User: The target is a bacterial pyridoxamine 5'-phosphate oxidase N-terminal domain-containing protein.

Target sequence: MTRDQVLEFVKAHPASFMATVDGGEPRVRAMHTALIEPVGLTFCTGVNKDVHRQLVANPSVELAYWDPKTGVQVRVRGEMEHLDDLDLKKRIVNDVFTFLQPVVEQFGYDVLSLFRLAKGTSIVWRAAQGAAPMEVAEF

Starting minibinder: MSERQKLLVRLIRKKVKKYKKAKEEGDFNAEVILYYQVDFLLGLLKDISDDEDTEEIIEEVEKILSQ

This is the structural model for those sequences.
Amino acid sequence: MTRDQVLEFVKAHPASFMATVDGGEPRVRAMHTALIEPVGLTFCTGVNKDVHRQLVANPSVELAYWDPKTGVQVRVRGEMEHLDDLDLKKRIVNDVFTFLQPVVEQFGYDVLSLFRLAKGTSIVWRAAQGAAPMEVAEF
Amino acid sequence: MSERQKLLVRLIRKKVKKYKKAKEEGDFNAEVILYYQVDFLLGLLKDISDDEDTEEIIEEVEKILSQ
């Protein structure tokens, strides 16, 4: 898959499982991909979440995306950039995570933390191809 | 409960209903996204929890998410 094909796959399947590192140990959890854009994959989490602390300490990450209908898995690995961008937080809350609007009114935007995966490596597995080598490309 | 606690409980209950429906219908992406959204709100509620009623709601929701 090209970078644009990965972005289109993620737009169709924005639920990810994000692997992070915590003191040399693996951690994984579900993460919603908030923005899927040419600049990369942007995530919004809470500053009090373990994933925030983990990504600040070690930006190394792998994302897994899955289409159960076609049996296609796309993984993207790289390093997260921690973003300090109030306008971007506002855009995400207003356009994507609208359920957070009353939350930011009561708690402010400082409860939110933004991360972006701008580049890395994509790895594609297809159930239809069985044991064939995975497709590896630049993301 | 405080006004912030009441807000979070209201939002959590609304999202939990949608989460259960997505799970029942086998809508994988919706289920994962709604799990994330409930878990995020629950984290905020935990940060400000100061009474038994709030703690009981937290435990109930954690049980639902672990199923």

Advisor: Every structure and binding outcome here is predicted from a model of the interface, not measured.

User: Does the R4K swap weaken or strengthen the binder's association with the target?

Advisor: It is predicted to do neither, so the starting design remains the running best. On the binder's first helix, lysine lies against target Q106 and F107 as arginine does, but loses the hydrogen bond to the Q106 backbone. That bond seems to matter little.

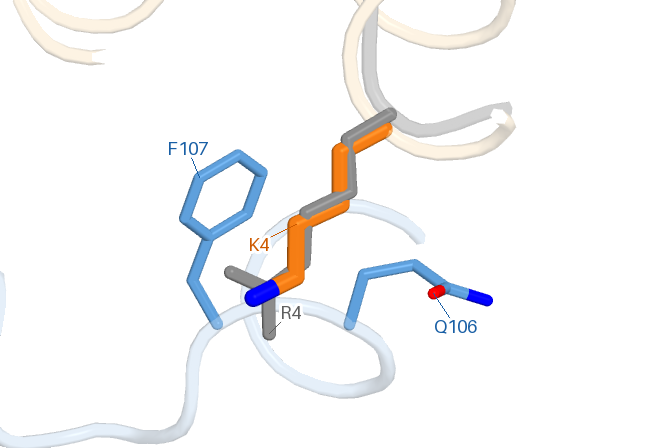
R4K beside target Q106 and F107, with the old side chain gray, the new one orange and target residues blue. Each close-up shows one of several predicted models, with close polar atoms joined by dashes; the discussion ignores those that don't recur across predictions.

User: If the binder carried Y36F, would its binding get stronger?

Advisor: Yes, predicted binding gets much stronger, and Y36F joins the running best. This second-helix ring still sits against target M31, H32 and F97, while losing its hydroxyl and its hydrogen bond to the target's C44 backbone. Burying the hydroxyl probably costs more than the bond repays.

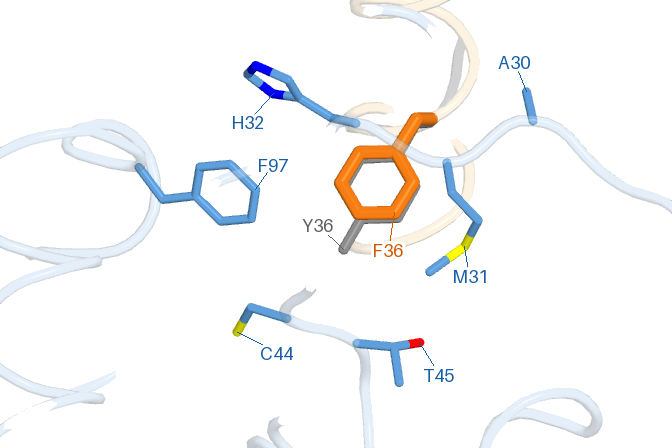
Y36F among target M31, H32, C44 and F97.

User: Is F28E harmful or helpful?

Advisor: Harmful, the prediction suggests, so F28 stays. Its ring, on the second helix, meets target F17, W66 and P68, whereas glutamate only grazes P68. Binder N29 also loses its contact with target H13 and its hydrogen bond to the target's A15 backbone. A charge seems a poor substitute on this nonpolar patch.

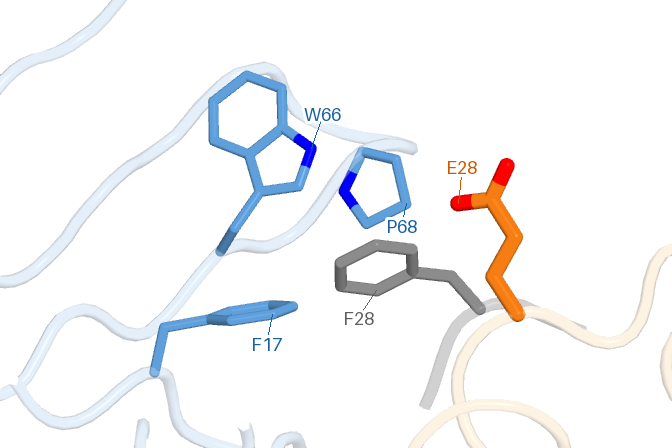
F28E near target F17, W66 and P68.

User: Does binding survive F28I intact?

Advisor: No, it weakens in the model, and the swap is dropped. Isoleucine finds no lasting contact with the target, and binder N29 suffers the same losses as in the previous round. Being hydrophobic is apparently not enough: the patch seems to need the ring's reach and flat shape.

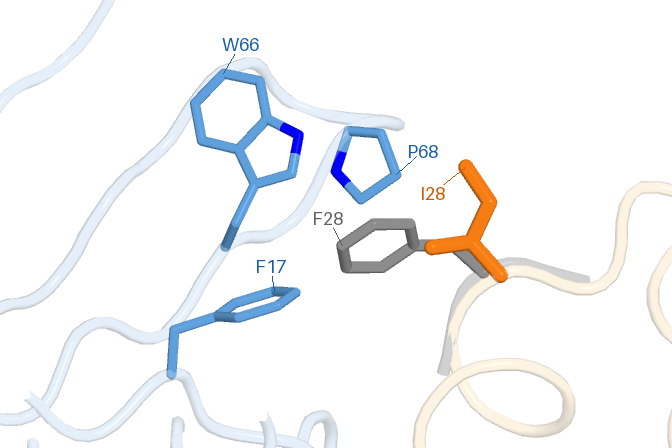
F28I near target F17, W66 and P68.

User: Any binding benefit from K18E?

Advisor: Yes, a predicted benefit, and K18E is carried forward with Y36F. Neither lysine nor glutamate at this first-helix position touches the target consistently, so the contacts do not explain why reversing the charge helps.

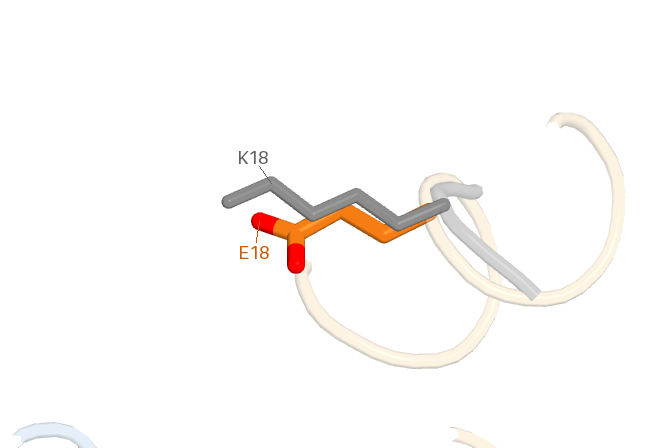
K18E, with no target residue close enough to draw.

User: Does L8Q weaken or strengthen the association?

Advisor: It weakens the predicted association greatly, so L8 stays. Both side chains reach target F107 from the first helix. Binder R4 loses its packing against target Q106, while binder I33 and L44 pick up target P14 and V103, respectively. A polar amide is probably a poorer partner than leucine for the F107 ring.

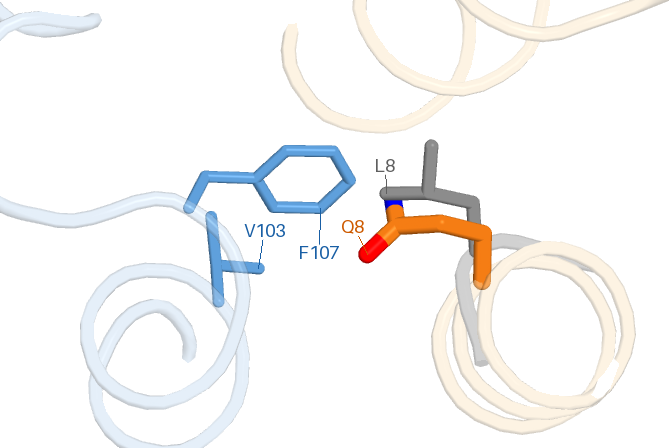
L8Q beside target V103 and F107.

User: If the binder carried N29Q, would it bind more strongly?

Advisor: Yes, it is expected to, and N29Q enters the running best. Like asparagine, glutamine on the second helix touches target H13 and A15 and hydrogen-bonds to the A15 backbone. Its extra length may ease that bond's geometry, though the unchanged contacts leave the cause open.

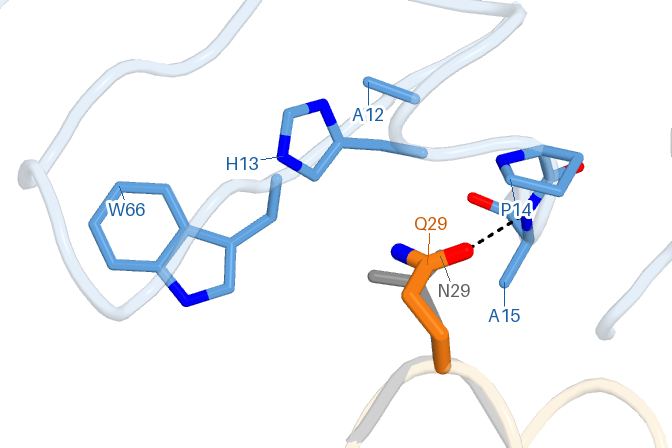
N29Q near target H13, P14 and A15.

User: Is F40L harmful or helpful?

Advisor: Neither, going by the prediction, and F40 is retained. From the middle of the second helix, leucine keeps target T45 and L100 but gives up G46 and L112, while binder L44 gains target V111. A smaller hydrophobic side chain appears sufficient here.

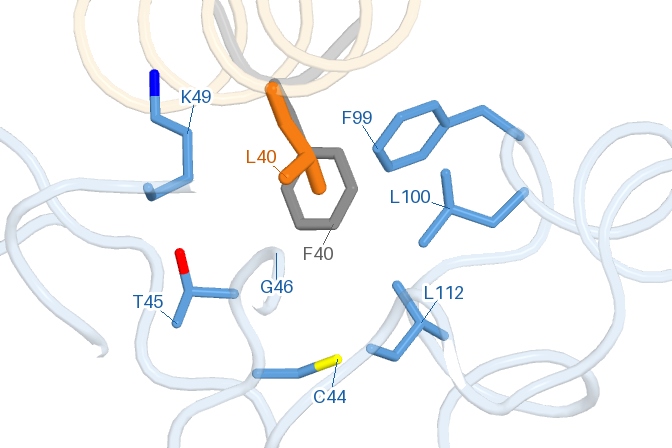
F40L among target T45, G46, L100 and L112.

User: Does binding survive I33L intact?

Advisor: No, computed binding weakens, so I33 stays. Leucine keeps this second-helix position's contacts with target A15 and H32 and even adds P14. Those contacts do not account for the loss, though isoleucine's branching near the backbone may fit better.

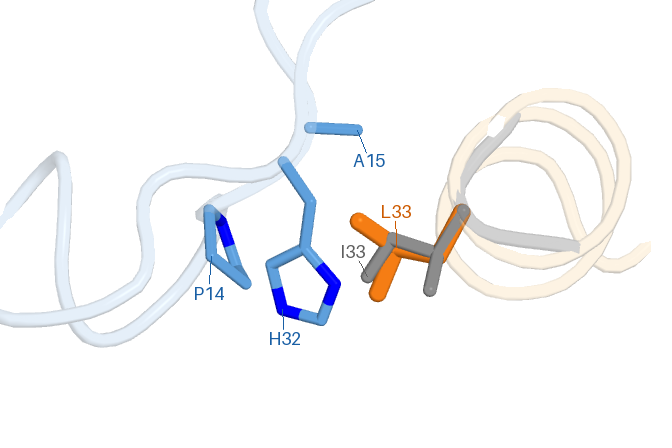
I33L beside target P14, A15 and H32.

User: Any binding benefit from F36G?

Advisor: None. It is a predicted liability and is set aside. Without a side chain, the position lets go of target M31, H32 and F97. Binder F28, V32 and I33 also lose target P68, F17 and A15, respectively. The ring may help seat this whole stretch, and flexible glycine may also loosen the helix.

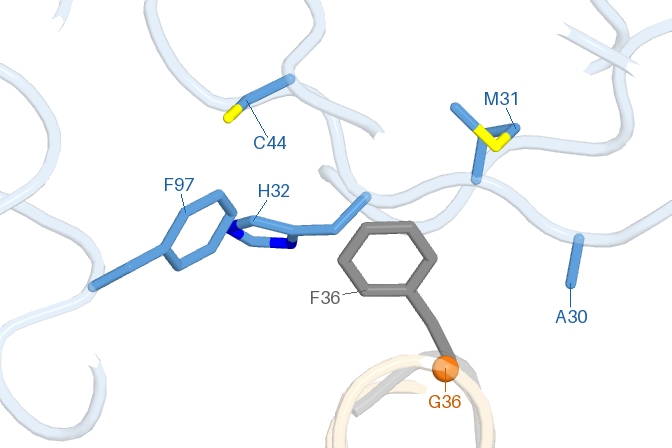
F36G near target M31, H32 and F97.

User: Does L8W weaken or strengthen the association?

Advisor: It weakens it sharply in the model, and L8 again stays. Tryptophan reaches target V103 and Q106 as well as F107, and binder L44 gains V103. But binder R4 loses target F107 and its hydrogen bond to Q106, and binder L7 loses target P102. The bulky ring seems to displace its neighbors.

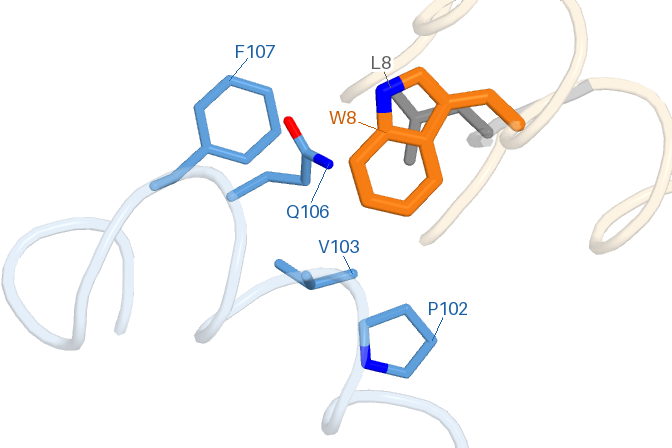
L8W among target P102, V103, Q106 and F107.

User: If the binder carried I48V, would binding get stronger?

Advisor: No, predicted binding stays about the same, so I48 is kept. Near the end of the second helix, the shorter valine still reaches target F107. Binder R4 stops packing against target Q106, at little apparent cost.

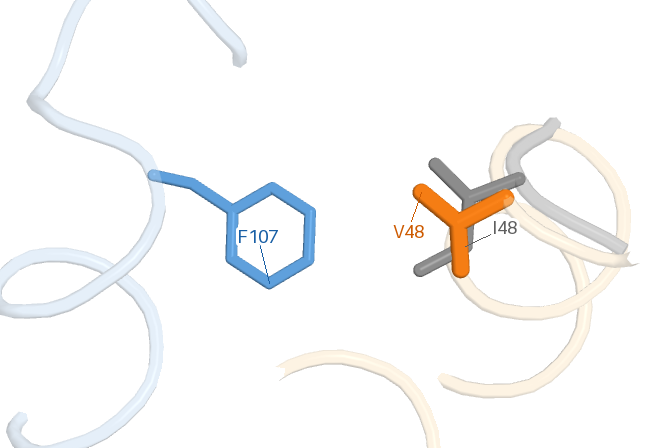
I48V beside target F107.

User: Is K15H harmful or helpful?

Advisor: Neither, the model suggests, and the running best is unchanged. On the first helix, histidine rests against target F99 as lysine does, so that contact does not seem to require lysine in particular.

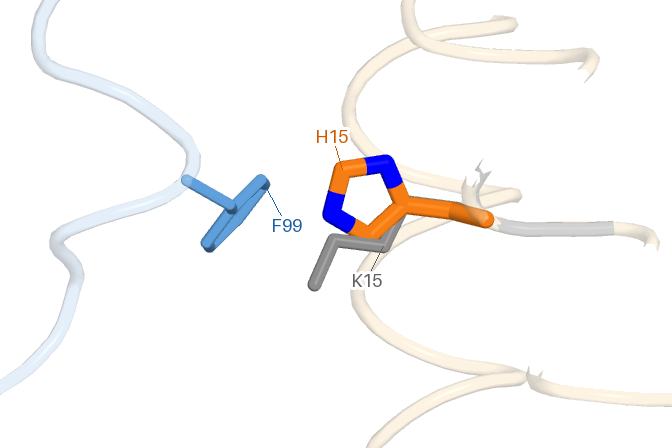
K15H beside target F99.

User: Does binding survive L7A intact?

Advisor: No, it is predicted to weaken, so L7 stays. This first-helix leucine covers target P102 and Q106, while alanine merely brushes Q106. Binder L11 also loses P102, although binder L44 gains target V103. Alanine is probably too short to fill the space between the binder and target helices.

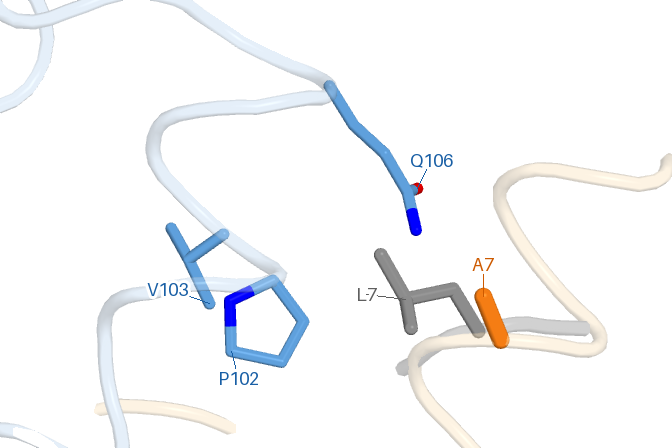
L7A near target P102, V103 and Q106.

User: Any binding benefit from F36H?

Advisor: None. It is a large predicted liability, and F36 remains. Histidine keeps target M31 and H32 and adds a hydrogen bond to the H32 backbone, but loses target F97. As with tyrosine, a ring that forms a hydrogen bond fares much worse than phenylalanine, suggesting that this site penalizes buried polar atoms.

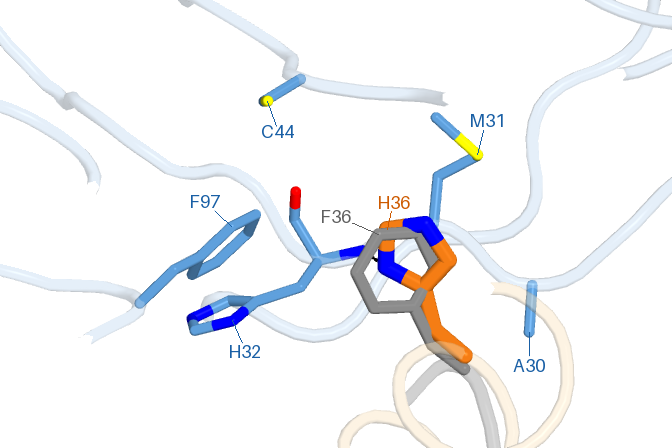
F36H among target M31, H32 and F97.

User: Does D47F weaken or strengthen the association?

Advisor: It does neither in the prediction, so D47 is retained. Late in the second helix, phenylalanine still touches target N48 but cannot make aspartate's hydrogen bond to it. Binder D39 loses a backbone hydrogen bond with target K49, and binder F40 loses target G46. These contacts may be minor, or the ring may offset their loss.

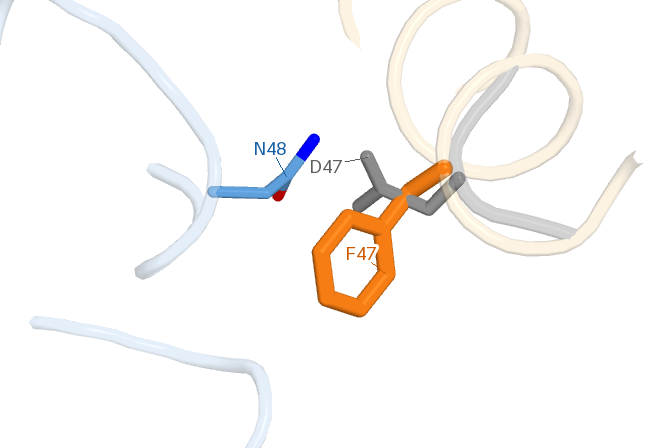
D47F beside target N48.

User: If the binder carried L11F, would it bind more strongly?

Advisor: No, modelled binding becomes far weaker instead, and L11 stays. Either side chain meets target P102 from the first helix, so the contacts do not explain the drop. The larger, stiffer ring may simply fit poorly.

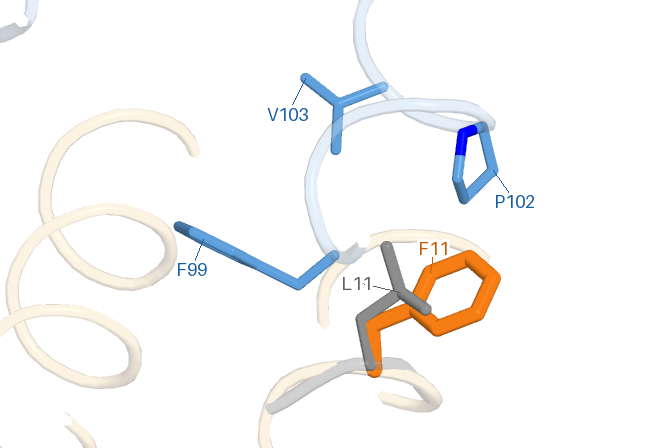
L11F near target F99, P102 and V103.

User: Which design comes out best overall?

Advisor: The one carrying K18E+N29Q+Y36F. It is predicted to bind far better than the starting design, and its interface is modelled with confidence.

Final sequence: MSERQKLLVRLIRKKVKEYKKAKEEGDFQAEVILYFQVDFLLGLLKDISDDEDTEEIIEEVEKILSQ

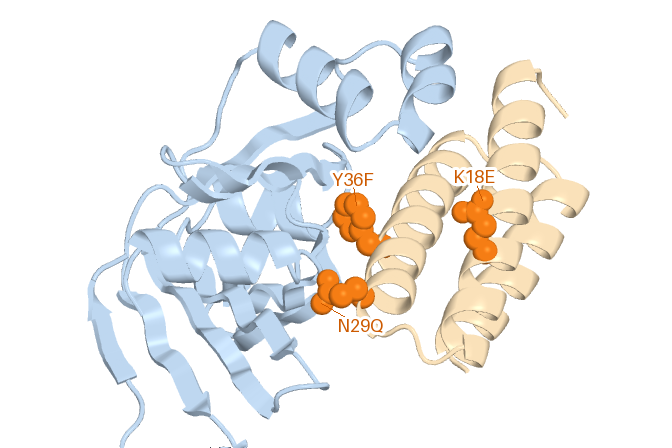
The whole final complex, with the target pale blue, the binder pale orange and the side chains changed by K18E+N29Q+Y36F as orange spheres.

User: What does this target want from a binder?

Advisor: The predictions favor well-fitted nonpolar side chains on both helices. On the binder's second helix, they favor phenylalanine at 36 against target M31, H32 and F97, the source of the largest gain, and phenylalanine at 28 against target W66 and P68. They prefer isoleucine to leucine at 33, and glutamine to asparagine at 29, where the amide bonds to the target's A15 backbone.

On the first helix, they favor leucines at 7, 8 and 11, facing the target helix that bears P102, Q106 and F107. Glutamate is preferred to lysine at binder position 18, for no reason visible in the contacts. Binder positions 4, 15, 40, 47 and 48 each tolerate the one swap tried.

The predictions argue against a polar ring or glycine at binder position 36, giving up the ring at 28, shrinking 7, making 8 polar, and placing bulky aromatics at 8 or 11. On this surface, shape and nonpolar fit appear to count for more than an added contact or hydrogen bond.